Mutating an antibody Fv against a Rhodococcus helix-two turn-helix protein

The target was an integration host factor-like helix-two turn-helix domain-containing protein from Rhodococcus.

Target sequence: MPDLSAEQRADARRVALEARTVRARALTEISAGRWTVPRLLAAAQAERALARTKVEAVLRALPGVGPVGSRVLLARAGIAENRRVGALTERQRRSLTEITEYPIRWRSDRIG

Starting Fv, numbered sequentially along each chain: VH: QVQLLQSGAELVRPGASVTLSCKASGYTFTNYAIHWVKQTPVRGLDWIGAFLTRFGLTASNQKVKGRAILTADKSSSTAYMELRSLTSEDSAVYYCTRSELGDPLDVWGTGTTVTVSS VL: DVLMTQTPLSLPVSLGGQASISCRSSQSLLGSDGNNYLEWYLQKPGQSPKLLIYKASNRFSGVPDRFSGSGSGTDFTLKISRVETEDLGVYYCFQPLQIPITFGGGTKLEIK

Here is the predicted structure of the unmutated complex.
């Protein structure tokens, strides 16, 4: 492999930092409720940093979803734990939309 | 003030069912999952399962699969756990507790004692 | 299931002394995000458990700095300096990373 120059290494670090910044901002928007999961999936079509984000990380950004919650949601949607947003199939994207935007019917009339 | 208020003590017979309630107040109910934890002197604390209030989905310990049914009522901010086919091994204190992103169980209910006796 | 083993089971201590409690997990608690998902809880007699430490070393709000957590991977320690009567009770370690989420067996801190 040819050696990378000091300038090439500096550029790589800058690009990596920019990617982390873009990802962090998007996840903050999810946490704040200003973005939906489908909105982030759509933005990822034009943003490589978002396409490379793990679906688990997006789900954990949702209020009330930690490691347990994210695993439940991934399993429900048929998505592997390490799957990145850009690698989702169309079926998986629709399943995530359904799960995150149209939750399974509440059992609001549960017995006393 | 953030609270989880649990229903009162239950005395039940083997083979019966019981439903425990956990009323949340002081916070947005759908921002936290509700977990149920069993406590006995011998076994200590055992996780039963969680209800994901935002999504209406559950996860549960396989050891209680099919016997513990977790539900919630968003309009009253109340979580429920039904325990079916009770045996003396189900005699315990049952806690509800909540978790958010990062997953510490930061608020615990007051506990409900269930006594199963013939 | 991740087995959580605490030692000792009972820990007598003098007021003003130091206590050290060990927790070992049968699997690594290091998450994919680089955090160690290990929590410590205190249950005082007649009370519900209360959170002390999360992510191995972060003190929860209102927890005195004489409580400190450390460790990584499978080995974790809770230390209590200058033990007070308010510190007496049963201490539990807990992992929220793998389903089923599991507690240690408990360590009873008592005055000798």
């Amino acid at each position: 492999m040819p050696d990378l120059s000091a300038e090439q290494r500096a550029d790589a670090r800058r690009v990596a930092l920019e990617a982390r910044t873009v990802r962090a901002r998007a996840l903050t928007e999810i946490s704040a409720g200003r973005w939906t999961v489908p909105r982030l999936l759509a933005a990822a079509q034009a943003e490589r940093a978002l396409a490379r984000t793990k679906v688990e990380a997006v789900l954990r950004a949702l209020p009330g979803v930690g490691p347990v919650g994210s695993r439940v949601l991934l399993a429900r949607a048929g998505i592997a734990e390490n799957r990145r947003v850009g690698a989702l199939t169309e079926r998986q994207r629709r399943s995530l939309t359904e799960i995150t935007e149209y939750p399974i019917r509440w059992r609001s009339d549960r017995i006393g | 003030q953030v609270q989880l208020l649990q229903s009162g003590a239950e005395l039940v017979r083997p083979g019966a069912s019981v439903t425990l309630s956990c009323k949340a107040s002081g916070y947005t109910f759908t921002n936290y999952a509700i977990h149920w934890v069993k406590q006995t002197p011998v076994r200590g604390l055992d996780w039963i399962g969680a209800f994901l209030t935002r999504f209406g989905l559950t996860a549960s310990n396989q050891k209680v699969k099919g016997r513990a049914i977790l539900t919630a009522d968003k309009s009253s901010s109340t979580a429920y756990m039904e325990l079916r086919s009770l045996t003396s091994e189900d005699s315990a204190v049952y806690y509800c507790t909540r978790s958010e992103l990062g997953d510490p169980l930061d608020v615990w209910g007051t506990g409900t004692t269930v006594t199963v006796s013939s | 299931d991740v087995l959580m083993t605490q030692t000792p089971l009972s820990l007598p201590v003098s007021l003003g002394g130091q206590a050290s409690i060990s927790c070992r997990s049968s699997q690594s608690l290091l998450g994919s995000d680089g955090n160690n998902y290990l929590e410590w809880y205190l249950q005082k007699p007649g009370q519900s458990p209360k959170l002390l430490i999360y992510k191995a070393s972060n003190r929860f709000s209102g927890v005195p700095d004489r409580f400190s957590g450390s460790g990584s991977g499978t080995d974790f320690t809770l230390k209590i300096s200058r033990v007070e009567t308010e510190d007496l009770g049963v201490y539990y370690c807990f992992q929220p990373l793998q389903i089923p989420i599991t507690f240690g067996g408990g360590t009873k801190l008592e005055i000798k």

All structures and binding effects described here were computed, not measured.

Step 1. Heavy F51Y added a hydroxyl to a CDR-H2 ring that rested against target W106. Once it was in the sequence, predicted affinity was lower. The variant could not be placed reliably, so the cause was uncertain, though a polar tip may suit this spot poorly. The starting design stayed.

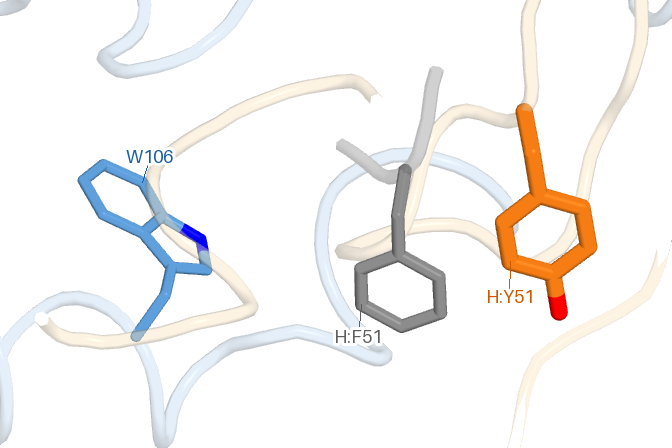
Heavy F51Y beside target W106, with the old side chain gray, the new one orange and target residues blue. Each close-up shows one of several predicted models, with close polar atoms joined by dashes; a bond that most other predictions lack is treated as absent in the text.

Step 2. Heavy T58Y, L101G and G102Y came together. T58 had grazed target V72, L101 had lain against target R60, A61, L62 and V65, and G102 had lacked a lasting contact. Binding was modelled for this variant, and the result was a gain over the start. Heavy Y102 packed on target R60 and P67 and hydrogen-bonded to R60, while G101 and Y58 made only light contact. The tyrosine may have offset the loss of light D33's and Y37's bonds to target R60 and heavy N31's to target G64. All three mutations were kept.

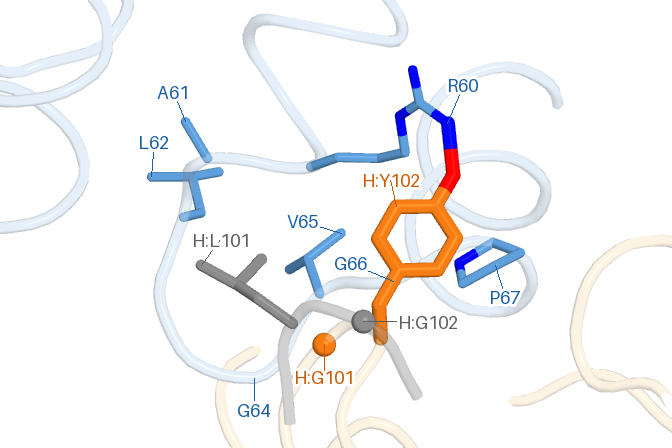
Heavy L101G and G102Y near target R60, A61, L62 and G64 through P67.

Step 3. Heavy S99T and E100S were combined with light I99L. Heavy S99 had no regular partner, heavy E100 brushed target G64, and light I99 met target V68 and R71. As far as predicted binding went, the trio was beneficial and was carried forward. Light L99 still covered target V68. Heavy S100 and N31 made backbone hydrogen bonds to target G64, and heavy A72 made one to target R107. Closer backbone pairing may explain the gain.

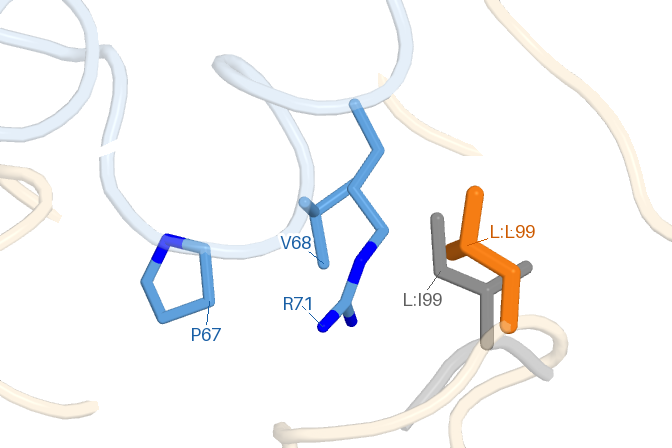
Light I99L beside target P67, V68 and R71.

Step 4. Heavy L52Q, L57N and Y102F replaced residues touching target G69, V72 and L73 (L52), R76 and I104 (L57), and A61 (Y102). With these in place, expected affinity was much lower, and they were dropped. No dependable binding mode emerged. Polar amides may have been poor substitutes for leucines on this largely nonpolar patch, although Y102F could also have contributed.

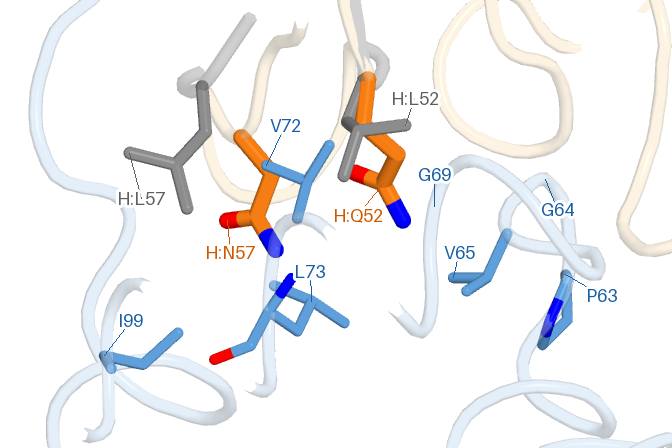
Heavy L52Q and L57N, overlaid on the earlier design's pose, near target V65, G69, V72 and L73.

Step 5. Heavy R54K and F55I were joined by light D33T. Heavy R54 had hydrogen-bonded to the backbone of target P63. Heavy F55 had nestled among target L62, V65, L73 and T100 and paired with the I104 backbone, while light D33 had no persistent contact. Computed binding showed a large loss relative to the best design so far, and the set was discarded. The variant's position was uncertain, but isoleucine may have underfilled the ring's hydrophobic site.

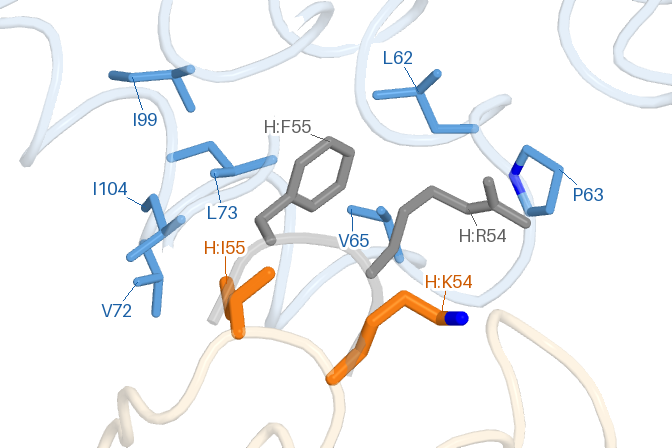
Heavy F55I and R54K near target L62, P63, V65, L73 and I104.

Step 6. Heavy F29L altered a contact with target W106, and light S32G a residue with no steady partner. For predicted binding, the pair was about neutral and was not adopted. Heavy L29 still met target W106, suggesting that this contact did not require an aromatic ring.

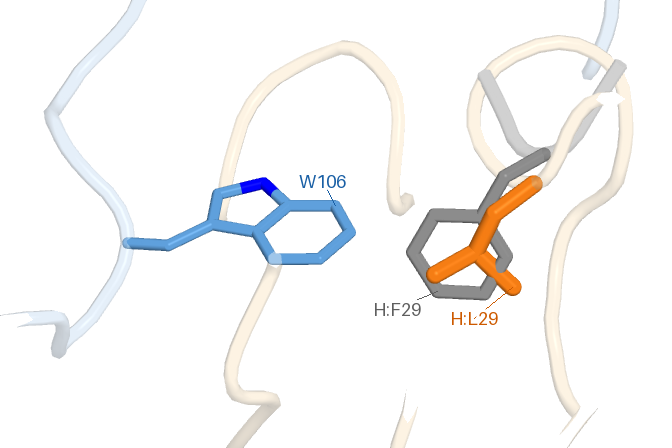
Heavy F29L beside target W106.

Step 7. Heavy Y32F and A50R were tried with light L97M. Heavy Y32 had skimmed target G64, heavy A50 had skimmed target V68, and the light L97 backbone had bonded to target R71. Once all three were in, modelled affinity was far lower, and none was kept. No trustworthy pose was found. A long, charged arginine may have fitted badly beside the valine.

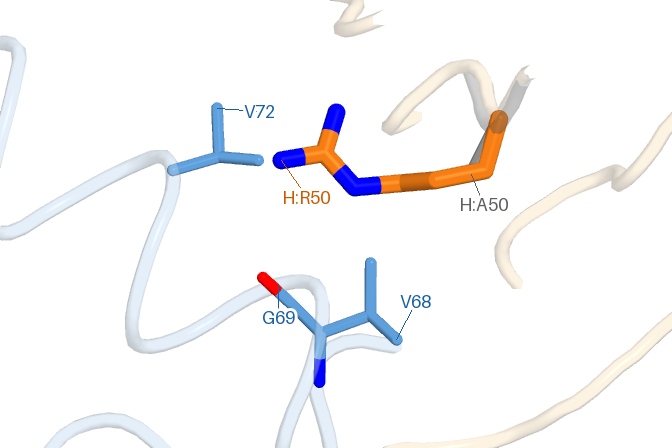
Heavy A50R, superimposed on the earlier design's pose, near target V68, G69 and V72.

Step 8. Heavy F51W and L57P accompanied the reversion light L99I. The old residues had leaned on target W106, on R76 and I104, and on V68, respectively. Predicted binding fell far below that of the best design so far, which stood. Heavy W51 and light I99 retained their partners, but heavy P57 offered only a backbone hydrogen bond to target R76, and heavy R54 lost its bond to target P63. Lost leucine packing or a distorted CDR-H2 could have been responsible.

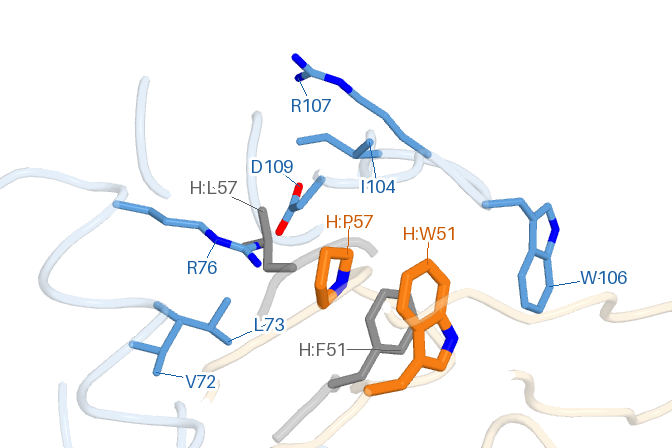
Heavy L57P and F51W near target V72, R76, I104 and W106.

Step 9. Light P96I and I101P moved a proline along CDR-L3. P96 had just reached target P67 and V68, while I101 had sat against V68. In the prediction, the exchange was beneficial, and both mutations were retained. Both new residues packed on target V68, perhaps enclosing its small hydrophobic side chain more snugly.

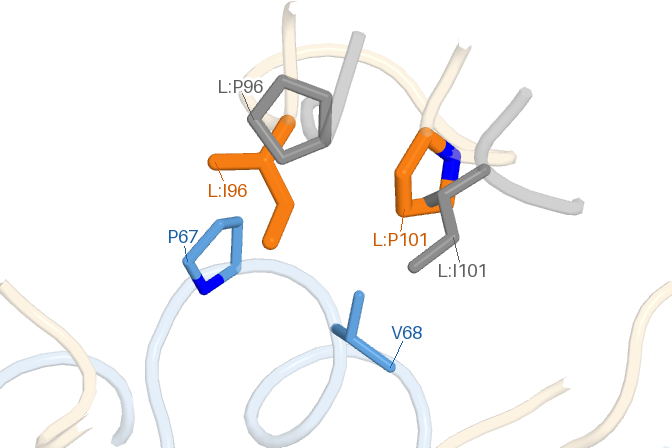
Light P96I and I101P beside target P67 and V68.

Step 10. Heavy H35Y enlarged another residue touching target V68. With tyrosine there, predicted affinity was essentially unchanged, so histidine stayed. The V68 contact persisted, and light D33 regained a salt bridge to target R60 as heavy Y102 moved from R60 to target S31. These shifts may have balanced out.

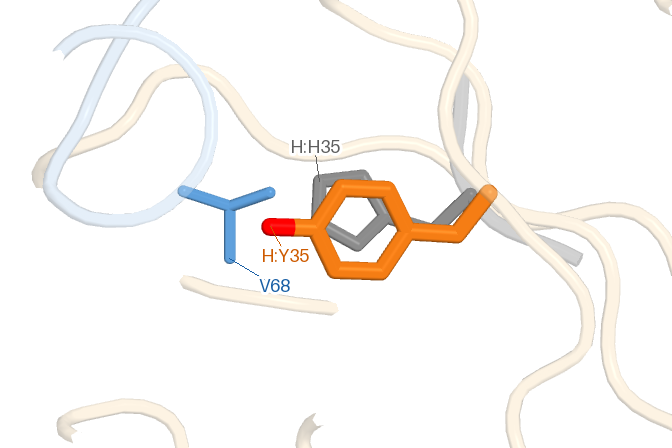
Heavy H35Y beside target V68.

Step 11. Light I96D put an acid in place of the isoleucine contacting target V68. Binding was computed for this variant, and the result was a gain over the best design so far, which it replaced. Light D96 packed on target P67 without a salt bridge of its own. However, light D33 recovered its salt bridge to target R60, and light Y37 bonded to R60 and packed on P67. The benefit may thus have been indirect, through better seating of CDR-L1.

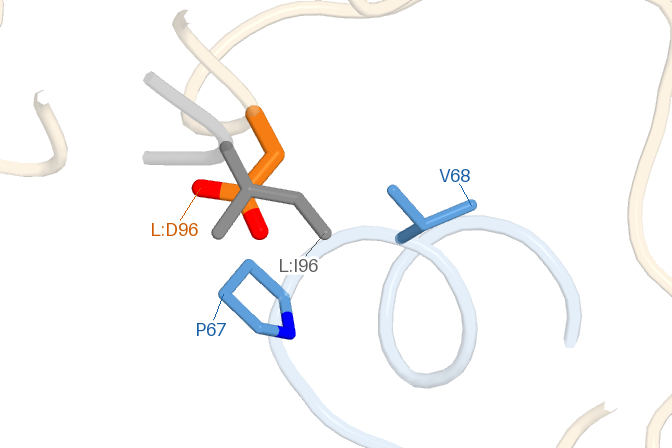
Light I96D beside target P67 and V68.

Step 12. Heavy G56S and L105M changed a glycine at the edge of target I104 and W106 and a leucine without stable target contact. For expected binding, the pair was strongly detrimental and was set aside. Neither new residue engaged the target steadily, the pose shifted, and heavy F51 and A72 lost target W106. CDR-H2 may have needed glycine's backbone freedom, although L105M was not tested separately.

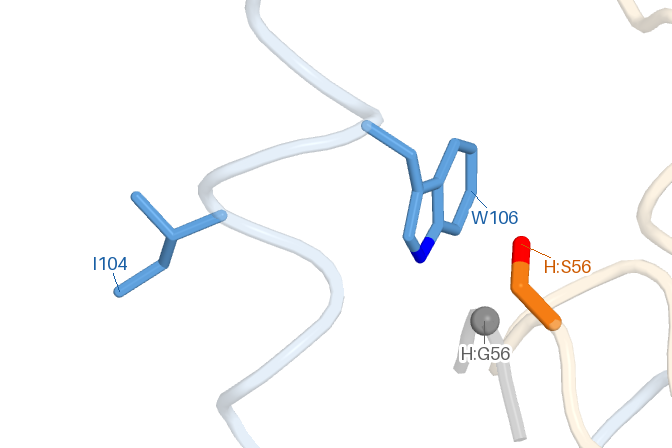
Heavy G56S near target I104 and W106.

Step 13. Heavy A33L, L52I and F55Y were combined. A33 had grazed target G64, L52 had covered target G69, V72 and L73, and F55 had contacted target V65, L73, T100 and the I104 backbone. With these mutations, predicted affinity was much lower, and they were rejected. Heavy L33 reached target V65, and I52 and Y55 preserved the packing, but the I104 bond disappeared, as did the light D33 and Y37 contacts with target R60 and P67. Added bulk may have nudged the light chain away.

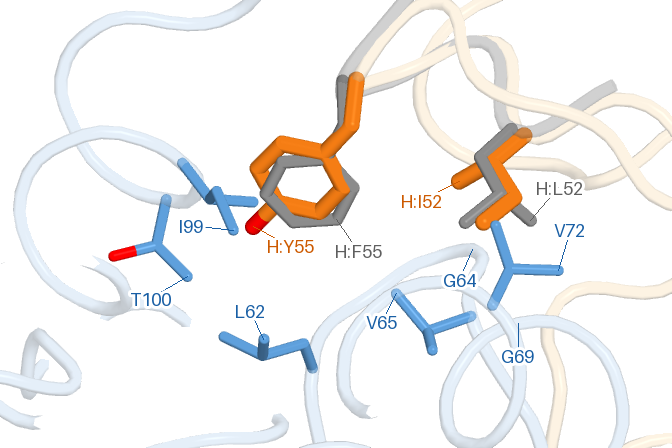
Heavy F55Y and L52I near target L62, V65, G69, V72 and T100.

Step 14. Heavy L57S shortened the side chain lying against target R76. Modelled binding showed a loss relative to the best design so far, so leucine remained. Heavy S57 and the heavy F55 backbone both hydrogen-bonded to target R76, apparently without repaying the lost packing.

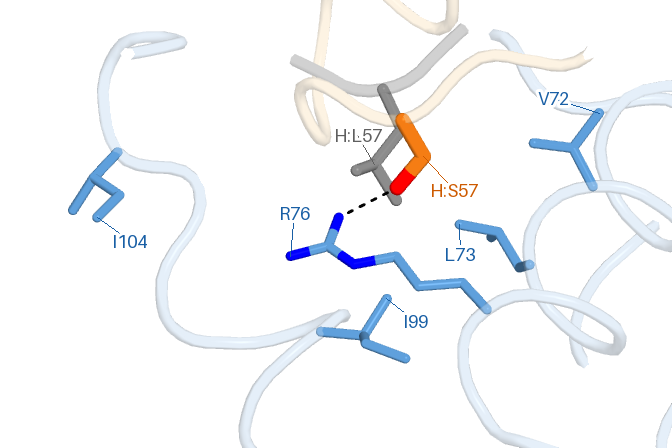
Heavy L57S near target V72, L73, R76 and I104.

The best design overall came from step 11. It carried heavy T58Y, S99T, E100S, L101G and G102Y, and light P96D, I99L and I101P. It was predicted to bind far better than the start, with moderate confidence in its interface.

Final sequence: VH: QVQLLQSGAELVRPGASVTLSCKASGYTFTNYAIHWVKQTPVRGLDWIGAFLTRFGLYASNQKVKGRAILTADKSSSTAYMELRSLTSEDSAVYYCTRTSGYDPLDVWGTGTTVTVSS VL: DVLMTQTPLSLPVSLGGQASISCRSSQSLLGSDGNNYLEWYLQKPGQSPKLLIYKASNRFSGVPDRFSGSGSGTDFTLKISRVETEDLGVYYCFQDLQLPPTFGGGTKLEIK

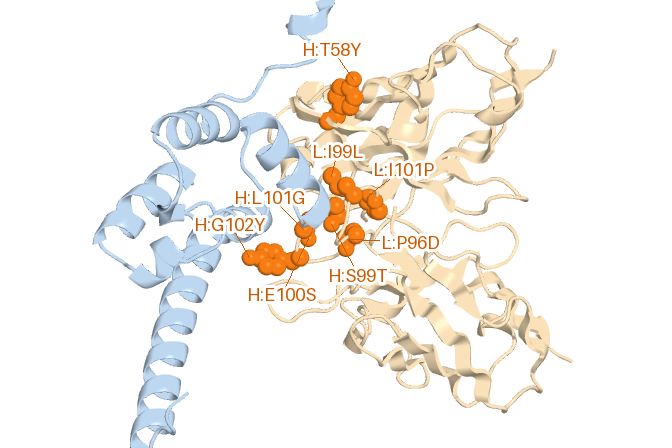
The final complex, with the target pale blue, the Fv pale orange and side chains differing from the start as orange spheres.

The predictions favored a hydrophobic CDR-H2: heavy F51 against target W106, heavy L52 over target G69, V72 and L73, heavy F55 among target V65, L73 and T100, and heavy L57 along target R76. Heavy H35 and light L99 and P101 surrounded target V68. Polar contacts completed the interface, with heavy N31 and S100 pairing with the target G64 backbone and heavy Y102 bonding to target S31. Target R60 suited an acid and a hydroxyl, supplied by light D33 and Y37, and aspartate was preferred to isoleucine at light 96.

The predictions disfavored tyrosine at heavy 51 and serine at heavy 57, each tested alone. Less certainly, because the mutations came in groups, they argued against replacing heavy L52, F55 or G56, or adding bulk at heavy 33 or 50.